Side-chain changes in a minibinder against the eIF3 subunit C PCI domain

A binder at this site has to cover hydrophobic side chains spread over neighboring helices while accommodating the polar and charged groups among them. The target was the PCI domain of eukaryotic translation initiation factor 3 subunit C from Lodderomyces elongisporus, and the binder was a 66-residue minibinder. All structures were predicted, and each binding outcome was computed from the modelled interface rather than measured.

Target sequence: FHQHINLELLECVYMTCSLLIEIPALASNKDPKRRNASLKSFKSKLEFHDRQYFTGPPESIKDHIVHASIALQKGDWSKAYNLLSSIKIWHLFPDHDNLLAMMKNQLQIEGLRTYIFTYKAVYSKLSISKLSSIFGLLQENVSEVLTQMIEKLDINGEVSGDYIVFTTDSQRS

Starting binder: MDFEDLSPDQIAELIEHAIDIFPMFLKGDTEEARIQYKMIRDIFDDPDDTEEDIEELLEELRRRRQ

Here is the predicted structure of the unmutated complex.
């Protein structure tokens, strides 16, 4: 009994870490060669779920994390959080309420980043106040995330008033 | 290599690491937690890793906890 719970705790922690790192990275297309082996393993776990024809709710901890990954890929941080927070293993942590609050915040941030990576080529601009509402983040926090993405050259654009305005990697630079 | 392949002592050590590092990972104010996670990922994603590679990983994680 205790060995089964110990393995589940390890899977919970490290697959959740994978989710938070790898989902935005998949959306960004940035530097895939350096991370191919690690990304390949995570993608294999996701592809296994797609082939299983599950029509019901997730049953195992692994299934919860895979479904949360799929939700986050679509930018649905709320569904990802509901799936992850339902896992009982988190109650084994000291101060698990604070742990879940931090997890929620990271899912909101990484959901925002995934959405921006996915849709930066579709829209010329996006409203910061609308992004704040969608992702449950303060407008100041949304602006900070977007500014960091611009500074790290993850996206090309400018925060101007209530908008992030996307630019192309044109010769104008 | 899967977590299932680990000895009870190795599992216990990784449990301690997970409990210590995961709150720091979620807080997101330093890179150290992400660095340590990536070391674990790299070992467990590589099918060619050996028992000696696992022991080297655990030794490095101990060093970083100091």
């Amino acid at each position: 009994f205790h060995q089964h719970i110990n393995l589940e705790l390890l899977e919970c922690v490290y697959m959740t870490c994978s989710l938070l790192i790898e989902i935005p990275a998949l959306a960004s297309n940035k530097d895939p060669k350096r991370r191919n082996a690690s990304l390949k393993s995570f993608k294999s776990k996701l592809e296994f779920h797609d082939r299983q024809y599950f029509t019901g709710p997730p049953e195992s901890i692994k299934d919860h994390i895979v479904h949360a990954s799929i939700a986050l890929q679509k930018g649905d941080w709320s569904k990802a959080y509901n799936l992850l927070s339902s896992i009982k293993i988190w109650h084994l942590f000291p101060d698990h309420d604070n742990l879940l609050a931090m997890m929620k915040n990271q899912l909101q941030i990484e959901g925002l980043r995934t959405y921006i990576f996915t849709y930066k080529a579709v829209y010329s601009k996006l409203s910061i106040s609308k992004l704040s509402s969608i992702f449950g983040l303060l407008q100041e926090n949304v602006s900070e995330v977007l500014t960091q993405m611009i500074e790290k050259l993850d996206i090309n654009g400018e925060v101007s008033g209530d908008y992030i305005v996307f630019t192309t990697d044109s010769q104008r630079s | 290599m899967d977590f299932e392949d680990l000895s009870p002592d190795q599992i216990a050590e990784l449990i301690e690491h997970a409990i210590d590092i995961f709150p720091m990972f979620l807080k997101g104010d330093t890179e150290e937690a992400r660095i340590q996670y990536k070391m674990i990922r790299d070992i467990f994603d590589d099918p060619d890793d050996t028992e000696e590679d696992i022991e080297e990983l655990l030794e490095e994680l101990r060093r970083r906890r100091q």

Each round mutated the current lead, initially the starting binder, and was compared with it. Mutations were carried forward only when a variant became the lead. Position numbers refer to the binder.

Round 1 changed F to L at position 22 in helix 1, where the ring had contacted target V13, T16, C17, W90, F93, L99 and M103. Predicted affinity fell. Leucine no longer reached target T16, C17 or M103, suggesting that it filled this hydrophobic patch less completely in the starting design.

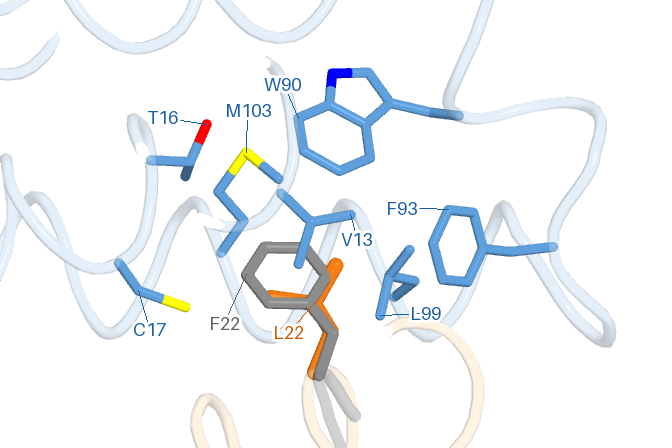
F to L at position 22, with the old side chain in gray, the new one in orange and target residues including V13, W90 and F93 in blue. Here and below, any dashes link polar atoms that lie close in one sampled model; only those that persist from model to model count as bonds in the text.

Round 2 combined F to L at position 22, F to Y at position 25 and K to Y at position 38. Binder F22 had occupied the hydrophobic patch, F25 had lain against target C17, L20 and I21, and binder K38 in helix 2 had grazed target I21. The variant probably underperformed in silico. Binder Y25 hydrogen-bonded to target E110 and binder Y38 met target I21, but the pose shifted and binder L22 retained only target T16, C17 and W90. Lost packing may have outweighed the gains.

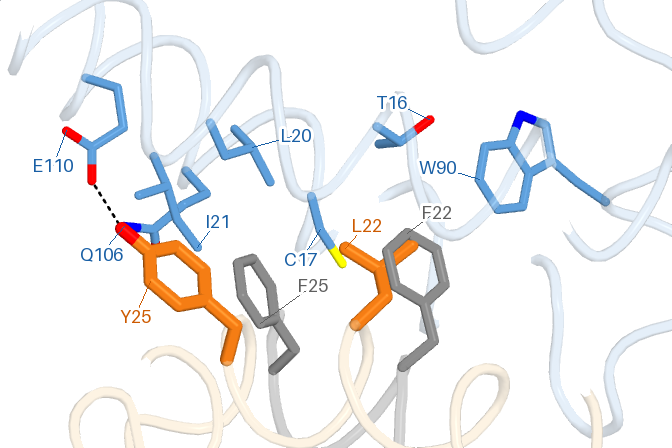
F to L at position 22 and F to Y at position 25, with target C17, I21, W90 and E110.

Round 3 introduced A to W at position 18, K to V at position 27, R to E at position 34 and I to M at position 40. Binder A18 had sat against target V13 and Y14. The lysine had touched target M102 and the isoleucine target Y14, while the arginine had brushed target I21, Q106 and E110. The set was predicted to diminish binding. Tryptophan contacted target V13 and C17, and hydrogen bonds to target Y14, Q106 and the S18 backbone disappeared. Its bulk may have disturbed the fit, although no mutation was isolated.

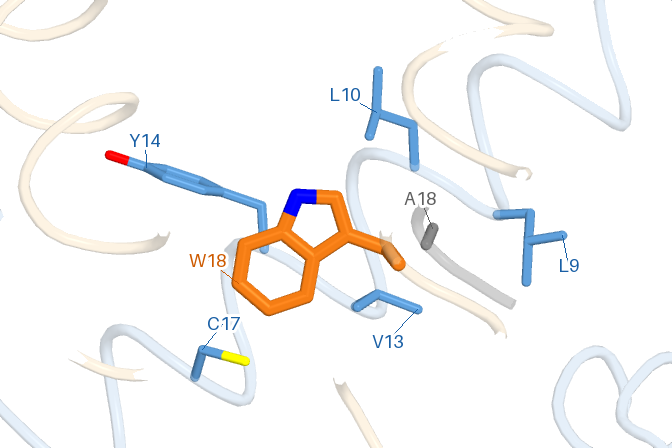
A to W at position 18, with target V13, Y14 and C17.

Round 4 changed I to L at position 15, F to Y at position 25 and D to Q at position 42. The isoleucine had contacted target N6, L9 and L10, the phenylalanine had met target C17, L20 and I21, and the aspartate had no persistent partner. The variant was expected to be a weaker binder. Leucine kept the same neighbors, while tyrosine hydrogen-bonded to the backbone of target L20. The loss of hydrogen bonds to target Y14 and Q106 may have contributed.

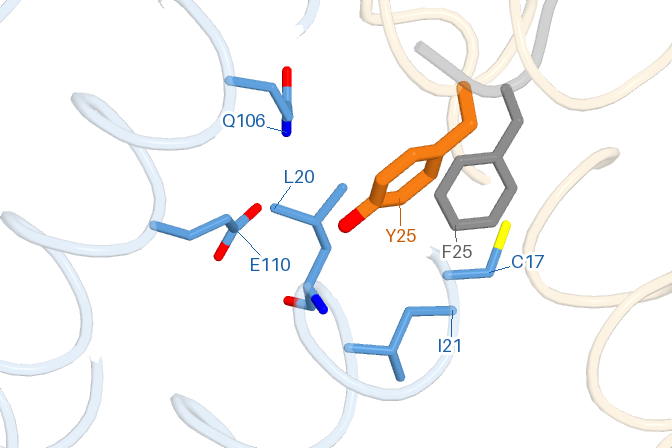
F to Y at position 25, with target L20, I21, Q106 and E110.

Round 5 brought together S to T at position 7, I to A at position 15 and F to L at position 22. The loop serine had no lasting contact, the isoleucine had touched target N6, L9 and L10, and the phenylalanine had filled the patch around target W90. Predicted affinity was essentially unchanged. Alanine reached only target N6 and leucine again covered less of the patch, but new contacts from binder P8 and I11 to target Q3 may have compensated.

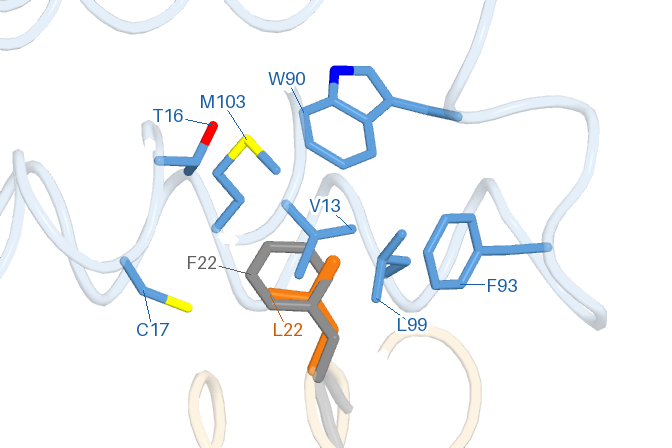
F to L at position 22, with target V13, W90, F93 and L99.

Round 6 combined I to L at position 15, F to L at position 22, F to Y at position 25 and K to Y at position 38. The original residues had lain by target L9, W90, L20 and, loosely, I21, respectively. This variant slightly outperformed the starting binder in silico and became the current lead. Binder L22 contacted target T16, C17, W90 and L99, binder Y25 hydrogen-bonded to target E110, and binder Y38 rested on target I21. Only L15 distinguished this binder from that of round 2, so its different branching may have helped the other mutations settle. It had not been enough in the combination of round 4.

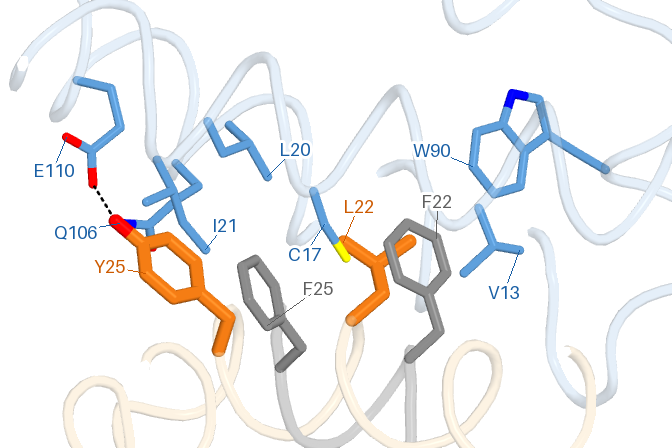
F to L at position 22 and F to Y at position 25, with target V13, I21, W90 and E110.

Round 7 changed D to S at position 2 and S to T at position 7, both in the N-terminal loop, and E to D at position 16 in helix 1. None of the old residues had touched the target consistently. Predicted affinity rose, and all three mutations were carried forward. The replacements also lacked persistent contacts. Binder I19 gained a contact with target P94, but the contacts did not clearly explain the improvement.

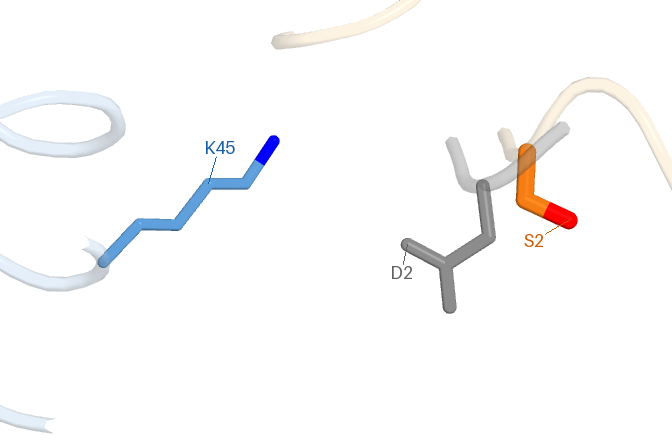
D to S at position 2, with target K45.

Round 8 changed K to Y at position 27 in helix 1, where lysine had rested against target M102. Predicted affinity stayed about level, and the lead was retained. The ring reached target L99 as well as M102, but contacts were both gained and lost elsewhere, possibly leaving no net benefit.

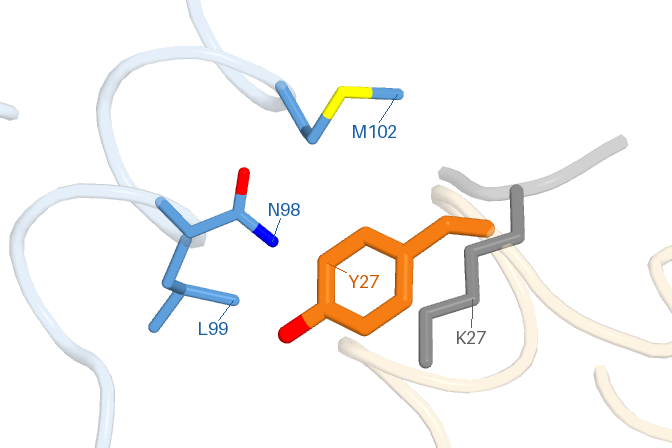
K to Y at position 27, with target N98, L99 and M102.

Round 9 introduced P to L at position 8, L to W at position 15 and R to W at position 34. The proline had touched target Q3, the leucine target N6, L9 and L10, and the arginine target I21, close to the like charge of target R113. The mutations were expected to hurt binding severely. Position 8 lost its contact, binder W34 kept target I21, and binder W15 extended to target I5. Binder I11 and L14 lost their packing against target N6, L7 and L10, suggesting that the large indole at position 15 may have pried this end of helix 1 away.

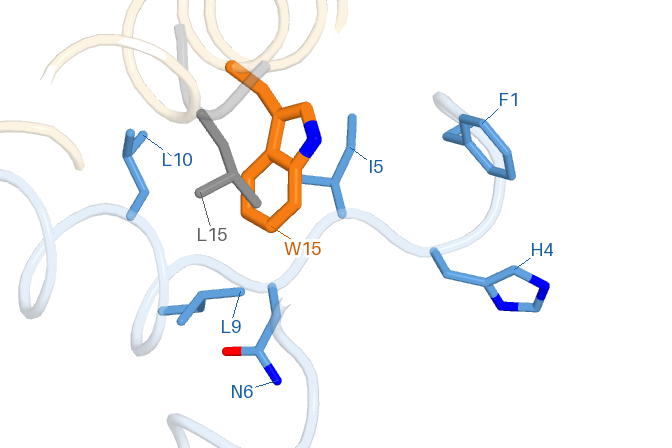
L to W at position 15, with target I5, N6, L9 and L10.

Round 10 changed L to F at position 22, where leucine had contacted target V13, T16, C17, W90 and L99. The reversion underperformed in silico. The ring reached target M103 instead of L99, and binder I19, P23 and Y25 lost contacts with target P94, F93 and Q106, respectively. Because round 1 had shown the opposite preference, the better size here apparently depended on the rest of the binder.

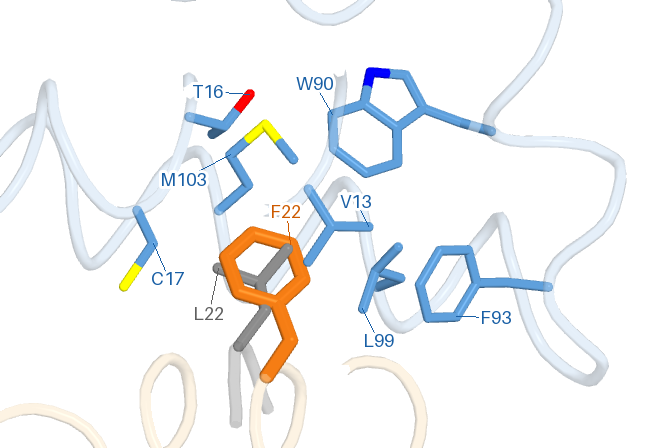
L to F at position 22, with target V13, C17, W90 and M103.

Round 11 changed P to L at position 23, where the proline had lain against target F93. The mutation was predicted to boost binding slightly and entered the current lead. Leucine only skimmed target L99 and M102, while binder I19 gained target V13 and binder E31 formed a salt bridge with target K152. Proline lacks the backbone NH needed for helical hydrogen bonding, so the benefit may have come from a more regular helix 1.

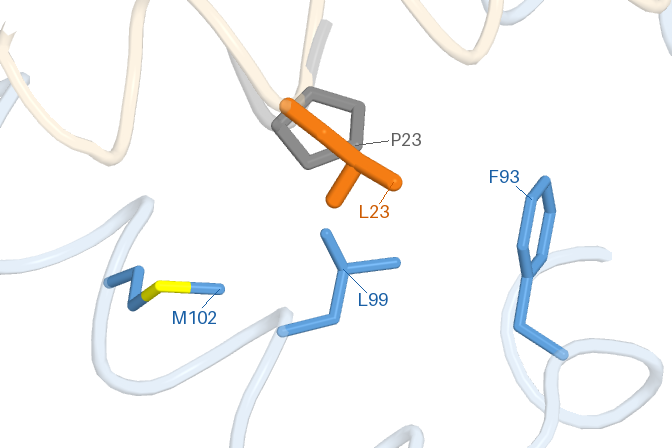
P to L at position 23, with target F93, L99 and M102.

Round 12 changed P to H at position 8, at the start of helix 1, where proline had contacted target Q3. The variant performed about as well as the lead in silico and was not adopted. Histidine added a hydrogen bond to target Q3, perhaps worth little at an edge where water could compete.

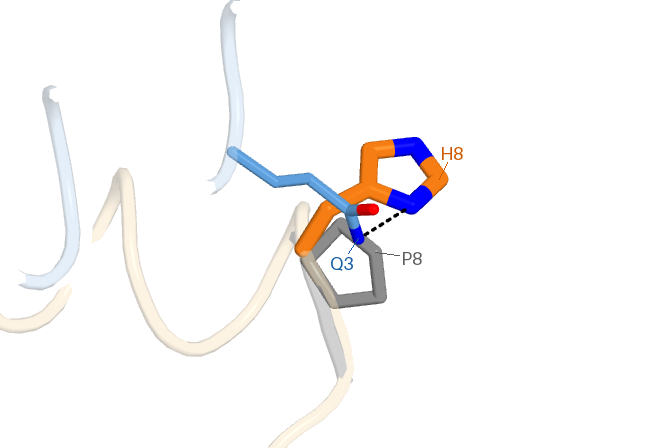
P to H at position 8, with target Q3.

Round 13 combined K to V at position 27, E to Y at position 31, Y to L at position 37 and D to Q at position 42. Binder Y37 in helix 2 had contacted target Y14, C17 and I21 and hydrogen-bonded to target S18 and E22. The glutamate had paired with target K152, the lysine had grazed target M102, and the aspartate had no stable contact. Predicted affinity fell sharply. Leucine kept target Y14, C17 and I21 but had no hydroxyl for hydrogen bonding, and the other new residues made no lasting contacts. The lost hydrogen bonds and salt bridge were plausible causes, though their effects were not separated.

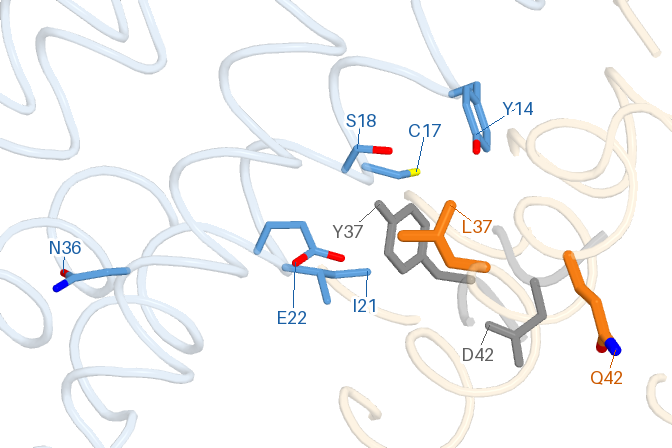
Y to L at position 37 and D to Q at position 42, with target Y14, S18, I21 and E22.

Round 14 changed I to T at position 11 in helix 1, where isoleucine had touched target N6 and L7. The mutation was expected neither to help nor to hurt, and was not kept. Threonine preserved those contacts and hydrogen-bonded to target Q3, suggesting that this edge tolerated a small polar residue. Elsewhere, the salt bridge to target K152 was lost.

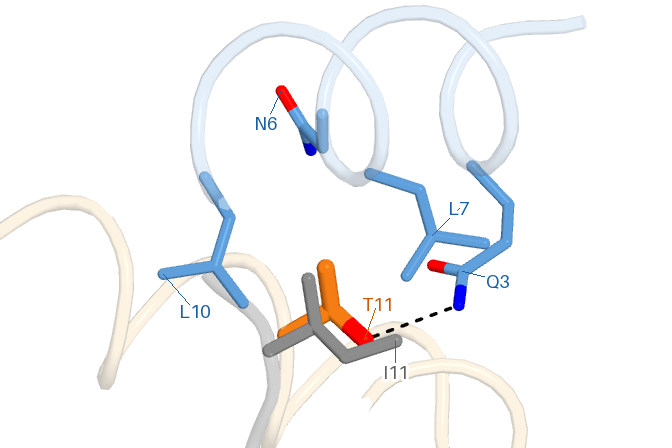
I to T at position 11, with target Q3, N6, L7 and L10.

Round 15 introduced I to Q at position 11, L to Y at position 15 and D to Y at position 42. The isoleucine had contacted target N6 and L7 and the leucine target N6, L9 and L10, while the aspartate had no regular partner. The variant was expected to be a weaker binder. Glutamine touched only target I5, binder Y15 exchanged target L9 for I5, and binder Y42 remained unengaged. Binder F3 also lost target Y14. As in round 9, an aromatic residue at position 15 may have displaced its neighbors.

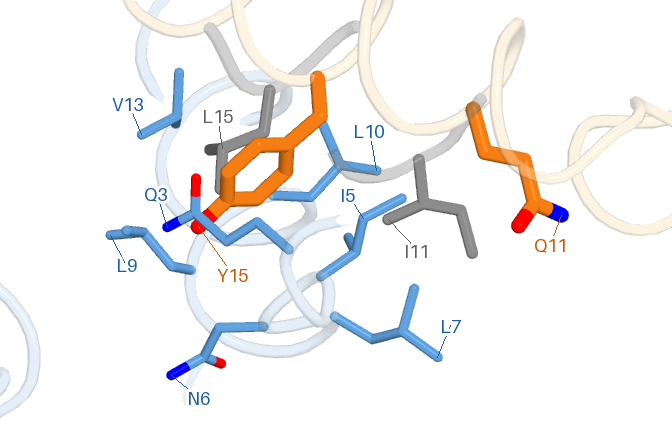
L to Y at position 15 and I to Q at position 11, with target I5, N6, L7 and L10.

The best design overall was that of round 11, which also carried the mutations of rounds 6 and 7. It far outperformed the starting binder in silico, and its interface was predicted with confidence.

Final binder: MSFEDLTPDQIAELLDHAIDILLMYLKGDTEEARIQYYMIRDIFDDPDDTEEDIEELLEELRRRRQ

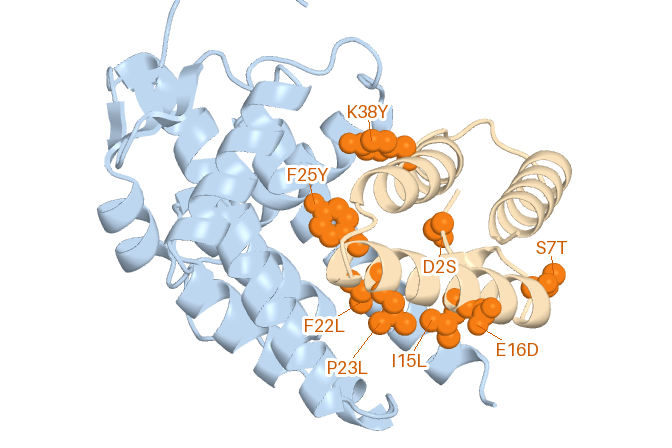
The final complex, with the target in pale blue, the binder in pale orange and side chains differing from the start as orange spheres.

Overall, the predictions favored a helix 1 face of small and medium hydrophobic residues, with binder I11, L14, L15, A18, I19, L22 and L26 covering the target from L7 and L10 to W90 and M103, flanked by binder F3. Leucine was preferred at position 22 in a binder carrying L15, Y25 and Y38, whereas phenylalanine was preferred at the start. Leucine was slightly favored over proline at position 23. Tyrosine suited positions 25 and 37, where the rings covered target I21 and the hydroxyls reached target E110, or target S18 and E22. Binder E31 and R41 supplied charges complementary to target K152 and E22.

Extra contacts from positions 8, 11 and 27 brought no predicted gain. The predictions disfavored variants with large aromatic residues at position 15 or 18, or without the polar groups of binder E31 and Y37, although these changes were tested only alongside other mutations.